Engineer: The target is a lipocalin-like domain-containing protein from Hyphomicrobiales.

Target sequence: MKAIDPVVGVWEYNSEKSKYINPPTPFTYKSATRTYTQDSEGISSSIKAILADGSPFSEGMTSLKIDGKYHPHWGNSFIDTMAYERVDTHTCVYTAKKGDKVIGGGTRAISPDGKVLRMTFIYTDAEGIVRGHVTHYDRQEG

Starting minibinder: GKTPTDYIFEALIASLAETKAVVDKELPNNDDLKMLVAALLEFTKGVHADSDQQNKKEALPDLQAFFNFLVRFTKEALQ

Folding the sequences together gives this model.
Amino acid sequence: MKAIDPVVGVWEYNSEKSKYINPPTPFTYKSATRTYTQDSEGISSSIKAILADGSPFSEGMTSLKIDGKYHPHWGNSFIDTMAYERVDTHTCVYTAKKGDKVIGGGTRAISPDGKVLRMTFIYTDAEGIVRGHVTHYDRQEG
Amino acid sequence: GKTPTDYIFEALIASLAETKAVVDKELPNNDDLKMLVAALLEFTKGVHADSDQQNKKEALPDLQAFFNFLVRFTKEALQ
Repeated sequence: MKAIDPVVGVWEYNSEKSKYINPPTPFTYKSATRTYTQDSEGISSSIKAILADGSPFSEGMTSLKIDGKYHPHWGNSFIDTMAYERVDTHTCVYTAKKGDKVIGGGTRAISPDGKVLRMTFIYTDAEGIVRGHVTHYDRQEG
Repeated sequence: GKTPTDYIFEALIASLAETKAVVDKELPNNDDLKMLVAALLEFTKGVHADSDQQNKKEALPDLQAFFNFLVRFTKEALQ
């Protein structure tokens, strides 16, 4: 039985502190809530968002295990699976696949005080253009 | 003048370029690793070119963490 992961909780997207490289991207958020819950089988992650174009968007992982193996990712047409590895208590690295091809990766990092979640995702689109973001989320009381 | 953050970005970019050269030469058939290293190099250059110093400061440790991960994978793949 493992201690509760610091990522567990509810996180609200902070657009003013989030940055994008080579916008527009299909993943630019107007607003978003990122939720992590943990049980005996692992971590569930979800995001419920409004994209910059106003459309609703949702994605996540039912069983996010930090074991270096690829697990299913739902809701995103560019991503089939993701693999997470732990760097330390507050930081993981991850890569994402479409089919058998790695399309990108990055980090999930929690600030030392536990109040900020940062997601870095770097990928190459279908035209070979490197895109990505460093998105900022503030922990909500819960 | 350059800030301390700018010097660290320049060092990271140089290290990424060196890693890319090694991967391209020694691991030419590892398409996934080649893509990830090239993408991180280009992304890091993009962040560094941003004039927003706070953005650079906040992004730097995350980019370093992912770079360290890719270096480890490169070393393992060369064994």

Every structure and binding outcome here is computed rather than measured.

The first trial is E58→N + F73→E. Binder E58 makes a salt bridge and a backbone hydrogen bond with target R118, while binder F73 has no steady contact. A help, a hindrance, or neither?

Analyst: A predicted hindrance, so the start remains our reference. Binder N58 keeps only the hydrogen bond, and binder E73 sits near target E85. Losing an attraction and adding a repulsion probably outweigh a new salt bridge from binder D50 to target K19.

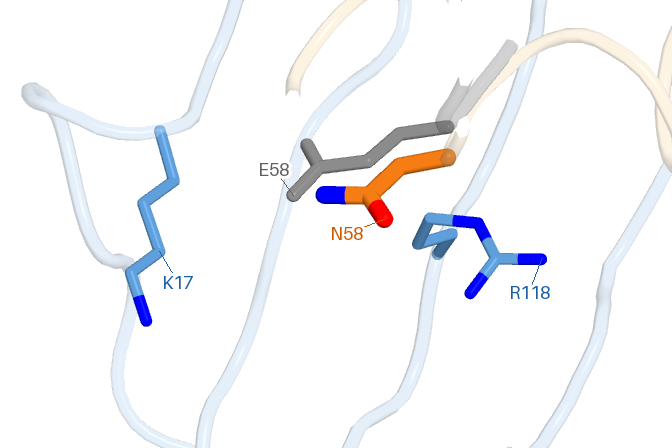
E58→N, with the old side chain gray, the new one orange, and target K17 and R118 blue. Dashes in these pictures mark polar contacts in a single prediction; the text follows the consensus of the predictions, so the two can differ.

Engineer: Binder L36 rests against target V102 and G104, and binder R72 pairs with target E85. How would you categorise L36→R + R72→M?

Analyst: Strongly affinity-reducing, as modelled. No reliable binding arrangement emerges, perhaps because a charge enters a nonpolar patch while a salt bridge disappears.

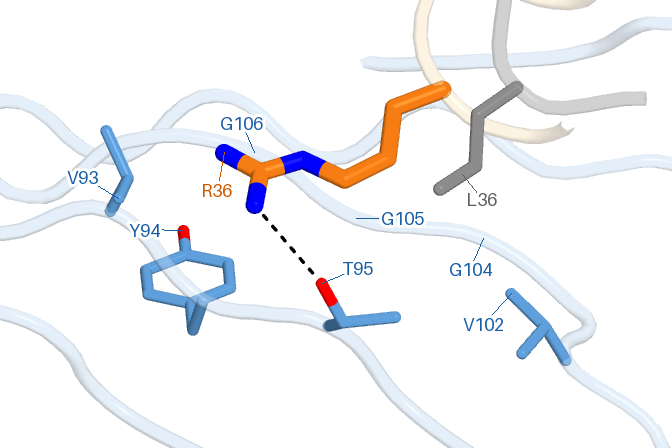
L36→R with target T95, V102 and G104.

Engineer: What is expected of F43→M + D52→T? Binder F43 nestles among target I21, T120, I122 and G132 through V134; binder D52 forms a salt bridge with target K19.

Analyst: Probably much diminished binding. Placement is uncertain, but methionine lacks the ring's broad face and threonine lacks the charge.

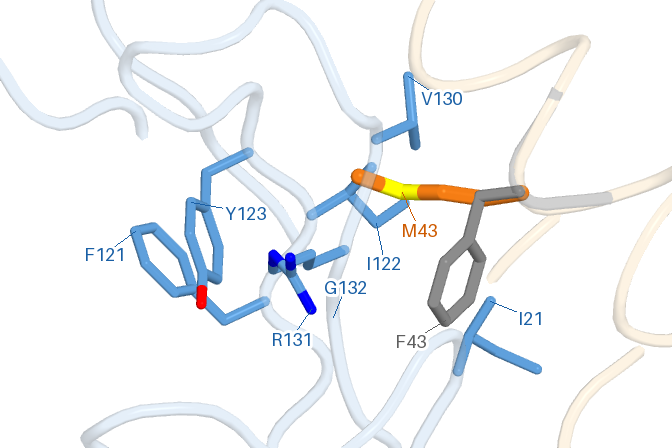
F43→M overlaid on the reference pose, with target I21, I122 and G132.

Engineer: Your verdict on A39→W + L63→Q? Binder A39 touches target V130, and binder L63 grazes target T120 and I122.

Analyst: A large predicted hindrance, with no convincing fit. Tryptophan may crowd the site, and glutamine may suit its nonpolar surroundings poorly.

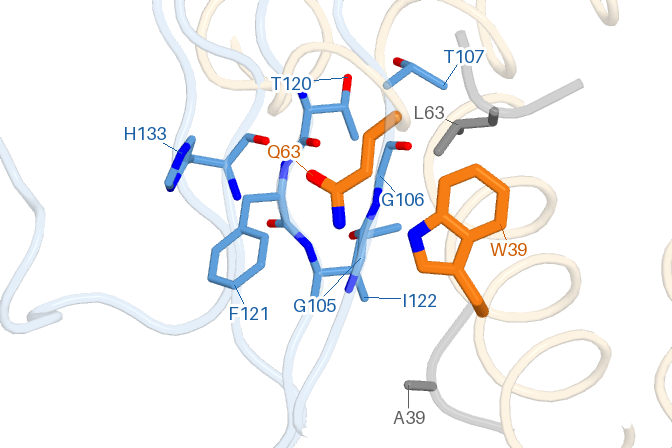
A39→W + L63→Q overlaid on the reference pose, with target T120 and I122.

Engineer: Categorise L36→M + D52→Q, which changes the leucine against target V102 and G104 and the aspartate paired with target K19.

Analyst: Predicted to be sharply affinity-reducing. The binder finds no dependable position. Methionine is nonpolar but more flexible, and glutamine is uncharged; either could matter.

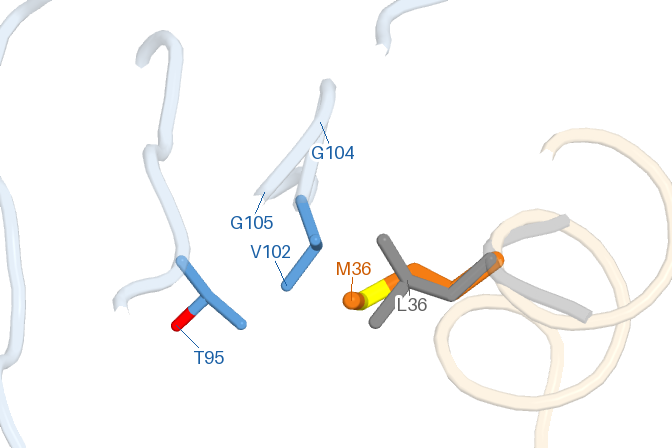
L36→M with target V102 and G104.

Engineer: What should A39→R + R72→E do? The old residues meet target V130 and E85, respectively.

Analyst: Probably weaken binding greatly. The contacts are unresolved, though a long charged chain beside valine and an acid facing another acid both seem unfavorable.

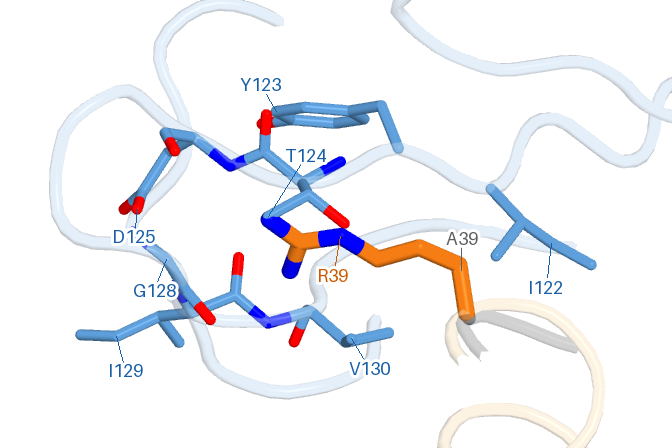
A39→R overlaid on the reference pose, with target I122, T124 and V130.

Engineer: Does E58→D + L63→R help or hinder? Binder E58 pairs with target R118, while binder L63 brushes target T120 and I122.

Analyst: It is predicted to hinder badly, leaving no trustworthy complex. The shorter acid may not reach its partner, and arginine may disrupt nonpolar packing.

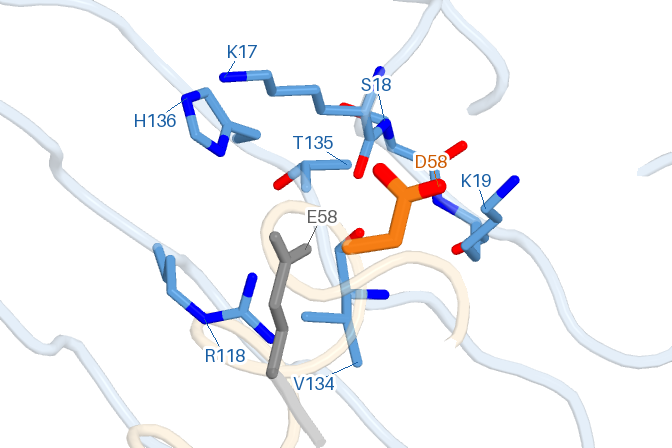
E58→D overlaid on the reference pose, with target K19, R118 and V134.

Engineer: Categorise L63→P + R72→W, replacing that same leucine and the arginine paired with target E85.

Analyst: Strongly affinity-reducing in the prediction, with no settled placement. Proline probably distorts the binder's third helix, and tryptophan cannot keep the salt bridge.

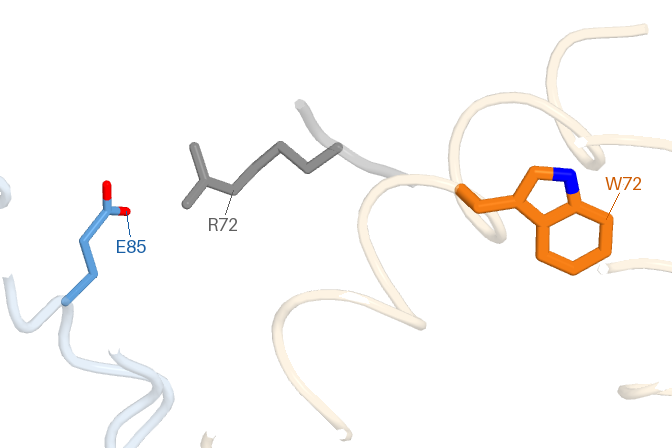
R72→W overlaid on the reference pose, with target E85.

Engineer: Binder D62 forms a salt bridge with target R118, and binder F66 covers target V93, G105 and G106. What is expected of D62→T + F66→L?

Analyst: Probably far weaker binding, and the geometry is unclear. A charge pair goes, and leucine may cover the flat glycine stretch less well than a ring.

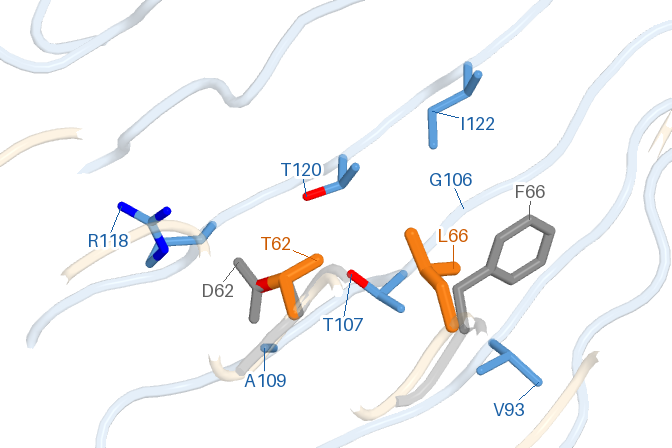
D62→T + F66→L overlaid on the reference pose, with target V93, G106 and R118.

Engineer: Your verdict on F43→Y + A59→W? Binder F43 fills the patch around target I21 and I122; binder A59 just reaches target R118.

Analyst: A major predicted hindrance. Binder Y43 hydrogen-bonds to the backbone of target H133 and V134, and binder W59 meets target K19 and V134. However, binder D32 loses its hydrogen bond to target V102, so the added bulk may shift the whole fit.

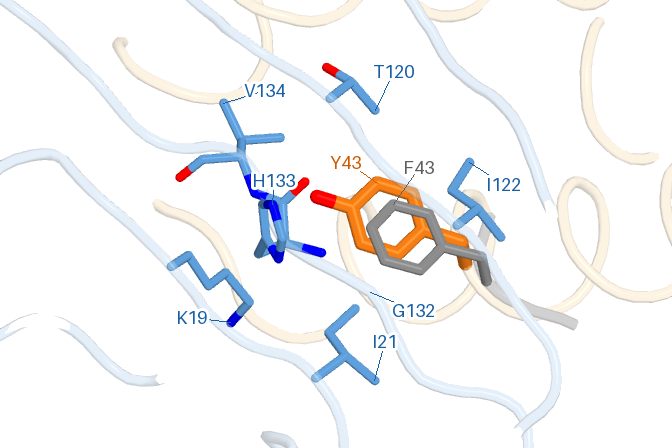
F43→Y with target I21, I122, H133 and V134.

Engineer: Categorise A39→T + L63→K. The alanine lies against target V130, and the leucine skims target T120 and I122.

Analyst: Computed as heavily affinity-reducing, without a credible arrangement. Branched threonine suits helices less than alanine does, and lysine may bury a charge.

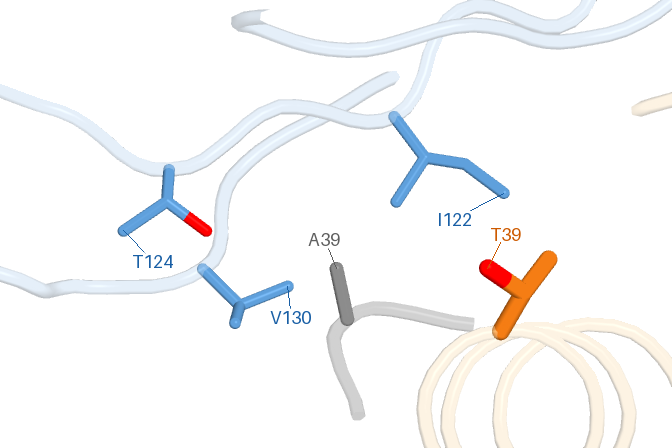
A39→T overlaid on the reference pose, with target I122, T124 and V130.

Engineer: What is expected of E58→Q + F66→I, changing a partner of target R118 and the ring over target V93, G105 and G106?

Analyst: Probably greatly diminished binding. No clear contacts emerge, but this again removes an acid and a flat ring together, and either loss could be responsible.

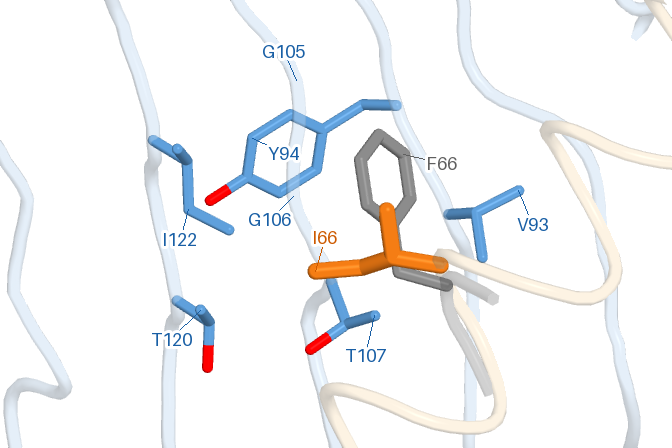
F66→I with target V93, G105 and G106.

Engineer: Is E42→F + D62→F a help, a hindrance, or neither? Binder E42 leans on target V130, and binder D62 pairs with target R118.

Analyst: A severe hindrance, as modelled, with the binder's position undetermined. The rings may be too bulky, and a salt bridge is forfeited.

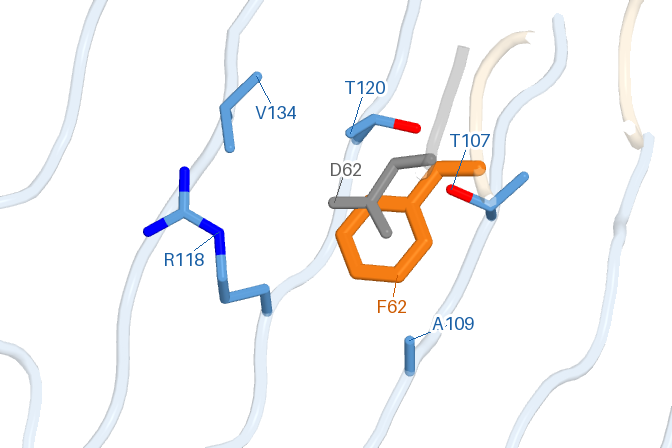
D62→F with target T107, R118 and T120.

Engineer: Categorise M35→L + E42→D. The methionine touches target V102 and I103, and the glutamate touches target V130.

Analyst: Predicted to be strongly affinity-reducing, with no reliable fit. Both replacements preserve chemical character but shorten the side chain, so reach may matter.

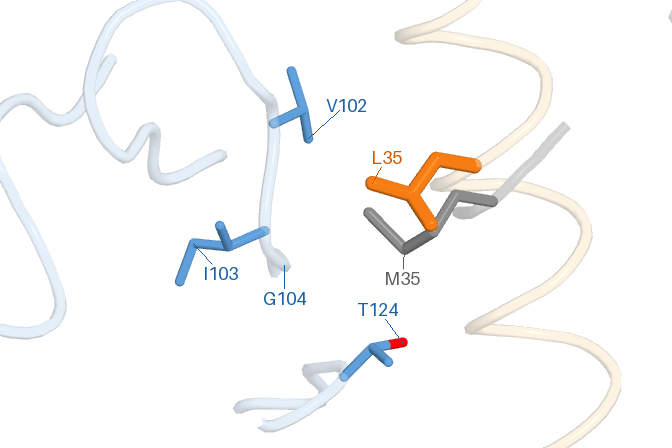
M35→L with target V102, I103 and T124.

Engineer: What should F43→Y + D52→L do? It changes the ring spanning target I21, I122 and V134, and the acid paired with target K19.

Analyst: Probably reduce binding greatly. Binder Y43 loses contact with target H133 and V134, and binder L52 only grazes target K19. Both tyrosine variants fare poorly, suggesting an awkward hydroxyl, though neither isolates it.

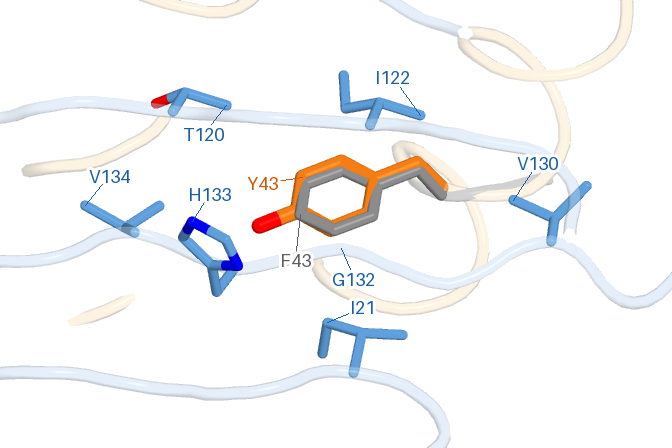
F43→Y with target I21, T120, I122 and G132.

Engineer: Your verdict on M35→R + D62→H? The methionine contacts target V102 and I103; the aspartate pairs with target R118.

Analyst: A predicted hindrance. Binder R35 hydrogen-bonds to target V102's backbone but approaches positive target K101. Binder H62 hydrogen-bonds to target T107 and touches target A109, R118 and T120. Repulsion and the missing salt bridge may outweigh those gains, and binder E58 also loses its hydrogen bond to target R118. The start is still the reference.

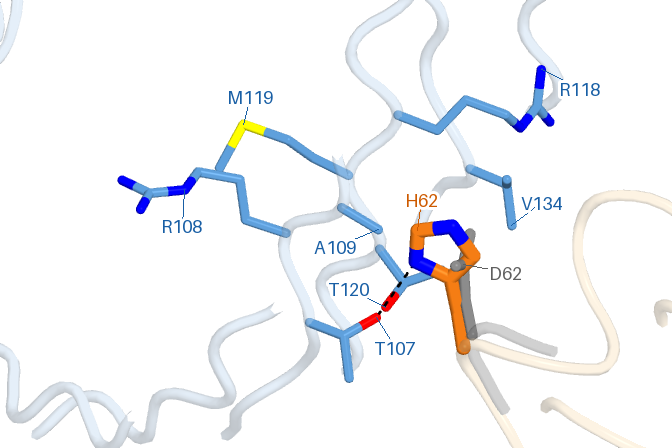
D62→H with target T107, A109, R118 and T120.

Engineer: Categorise I8→G + N29→D, in the binder's first helix and a loop. Neither old residue steadily touches the target.

Analyst: Strongly affinity-enhancing in the prediction, so both enter the reference. Neither new residue makes steady contact either. Binder D52 now packs against target K19, but the contacts don't explain so large a gain.

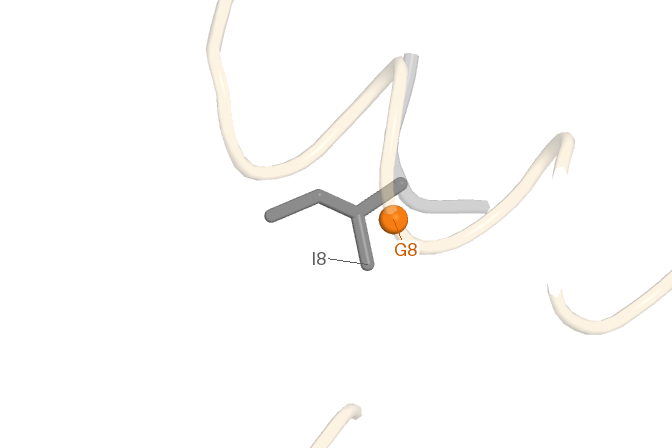
I8→G, with no target residue close enough to draw.

Engineer: What is expected of D32→Y + E42→M on that reference? Binder D32 touches target V102 and hydrogen-bonds to its backbone; binder E42 meets target V130.

Analyst: Probably much weaker binding, so the reference stands. Placement becomes uncertain. Tyrosine may not reproduce the short acid's hydrogen bond, though methionine could also contribute.

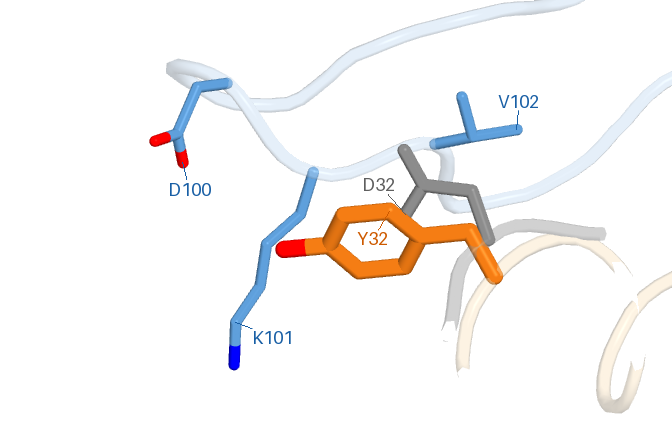
D32→Y with target D100, K101 and V102.

Engineer: Does L16→I + N55→F help or hinder? Binder L16, in the first helix, has no steady contact; binder N55, in the third, touches target K19.

Analyst: It is predicted to help, and both replacements join the reference. Binder I16 still lacks steady contact, while binder F55 lies against target K19 and V134, and binder D50 gains contact with that lysine. The ring plausibly extends nonpolar packing, although its effect isn't isolated.

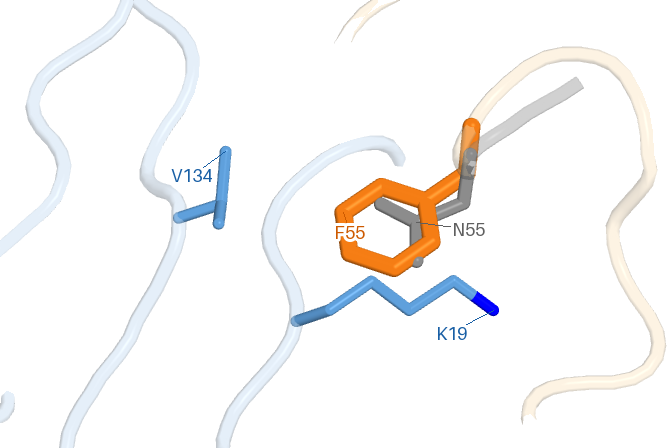
N55→F with target K19 and V134.

Engineer: Which design ranks best overall?

Analyst: The one carrying I8→G + L16→I + N29→D + N55→F, predicted to bind far better than the start: GKTPTDYGFEALIASIAETKAVVDKELPDNDDLKMLVAALLEFTKGVHADSDQQFKKEALPDLQAFFNFLVRFTKEALQ

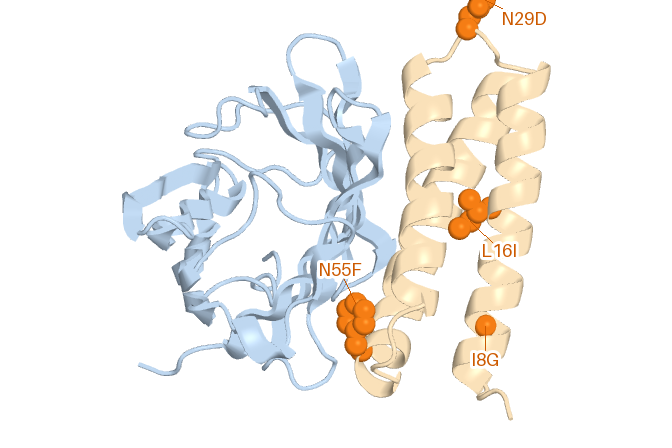
The final complex, with the target pale blue, the binder pale orange, and side chains differing from the start as orange spheres.

Engineer: What does this target want from a binder?

Analyst: The predictions favor two helices laid across its strands. Binder F43 supplies a ring for the patch around target I21 and I122, binder F66 and F69 cover the area around target V93, and binder F55 reaches target K19 and V134. Nonpolar binder M35 and L36 suit target V102, whose backbone hydrogen-bonds to binder D32. Small A39 and longer E42 on the binder meet target V130.

Around that packing, the predictions favor complementary charges: binder D50 and D52 by target K19, binder E58 and D62 by target R118, and binder R72 by target E85.

They disfavor broken salt bridges, like charges near target E85 or K101, and, on the binder, larger residues at 39, polar residues or proline at 63, and replacing phenylalanine at 43 or 66. Every trial pairs two replacements, so each single-position preference remains an inference.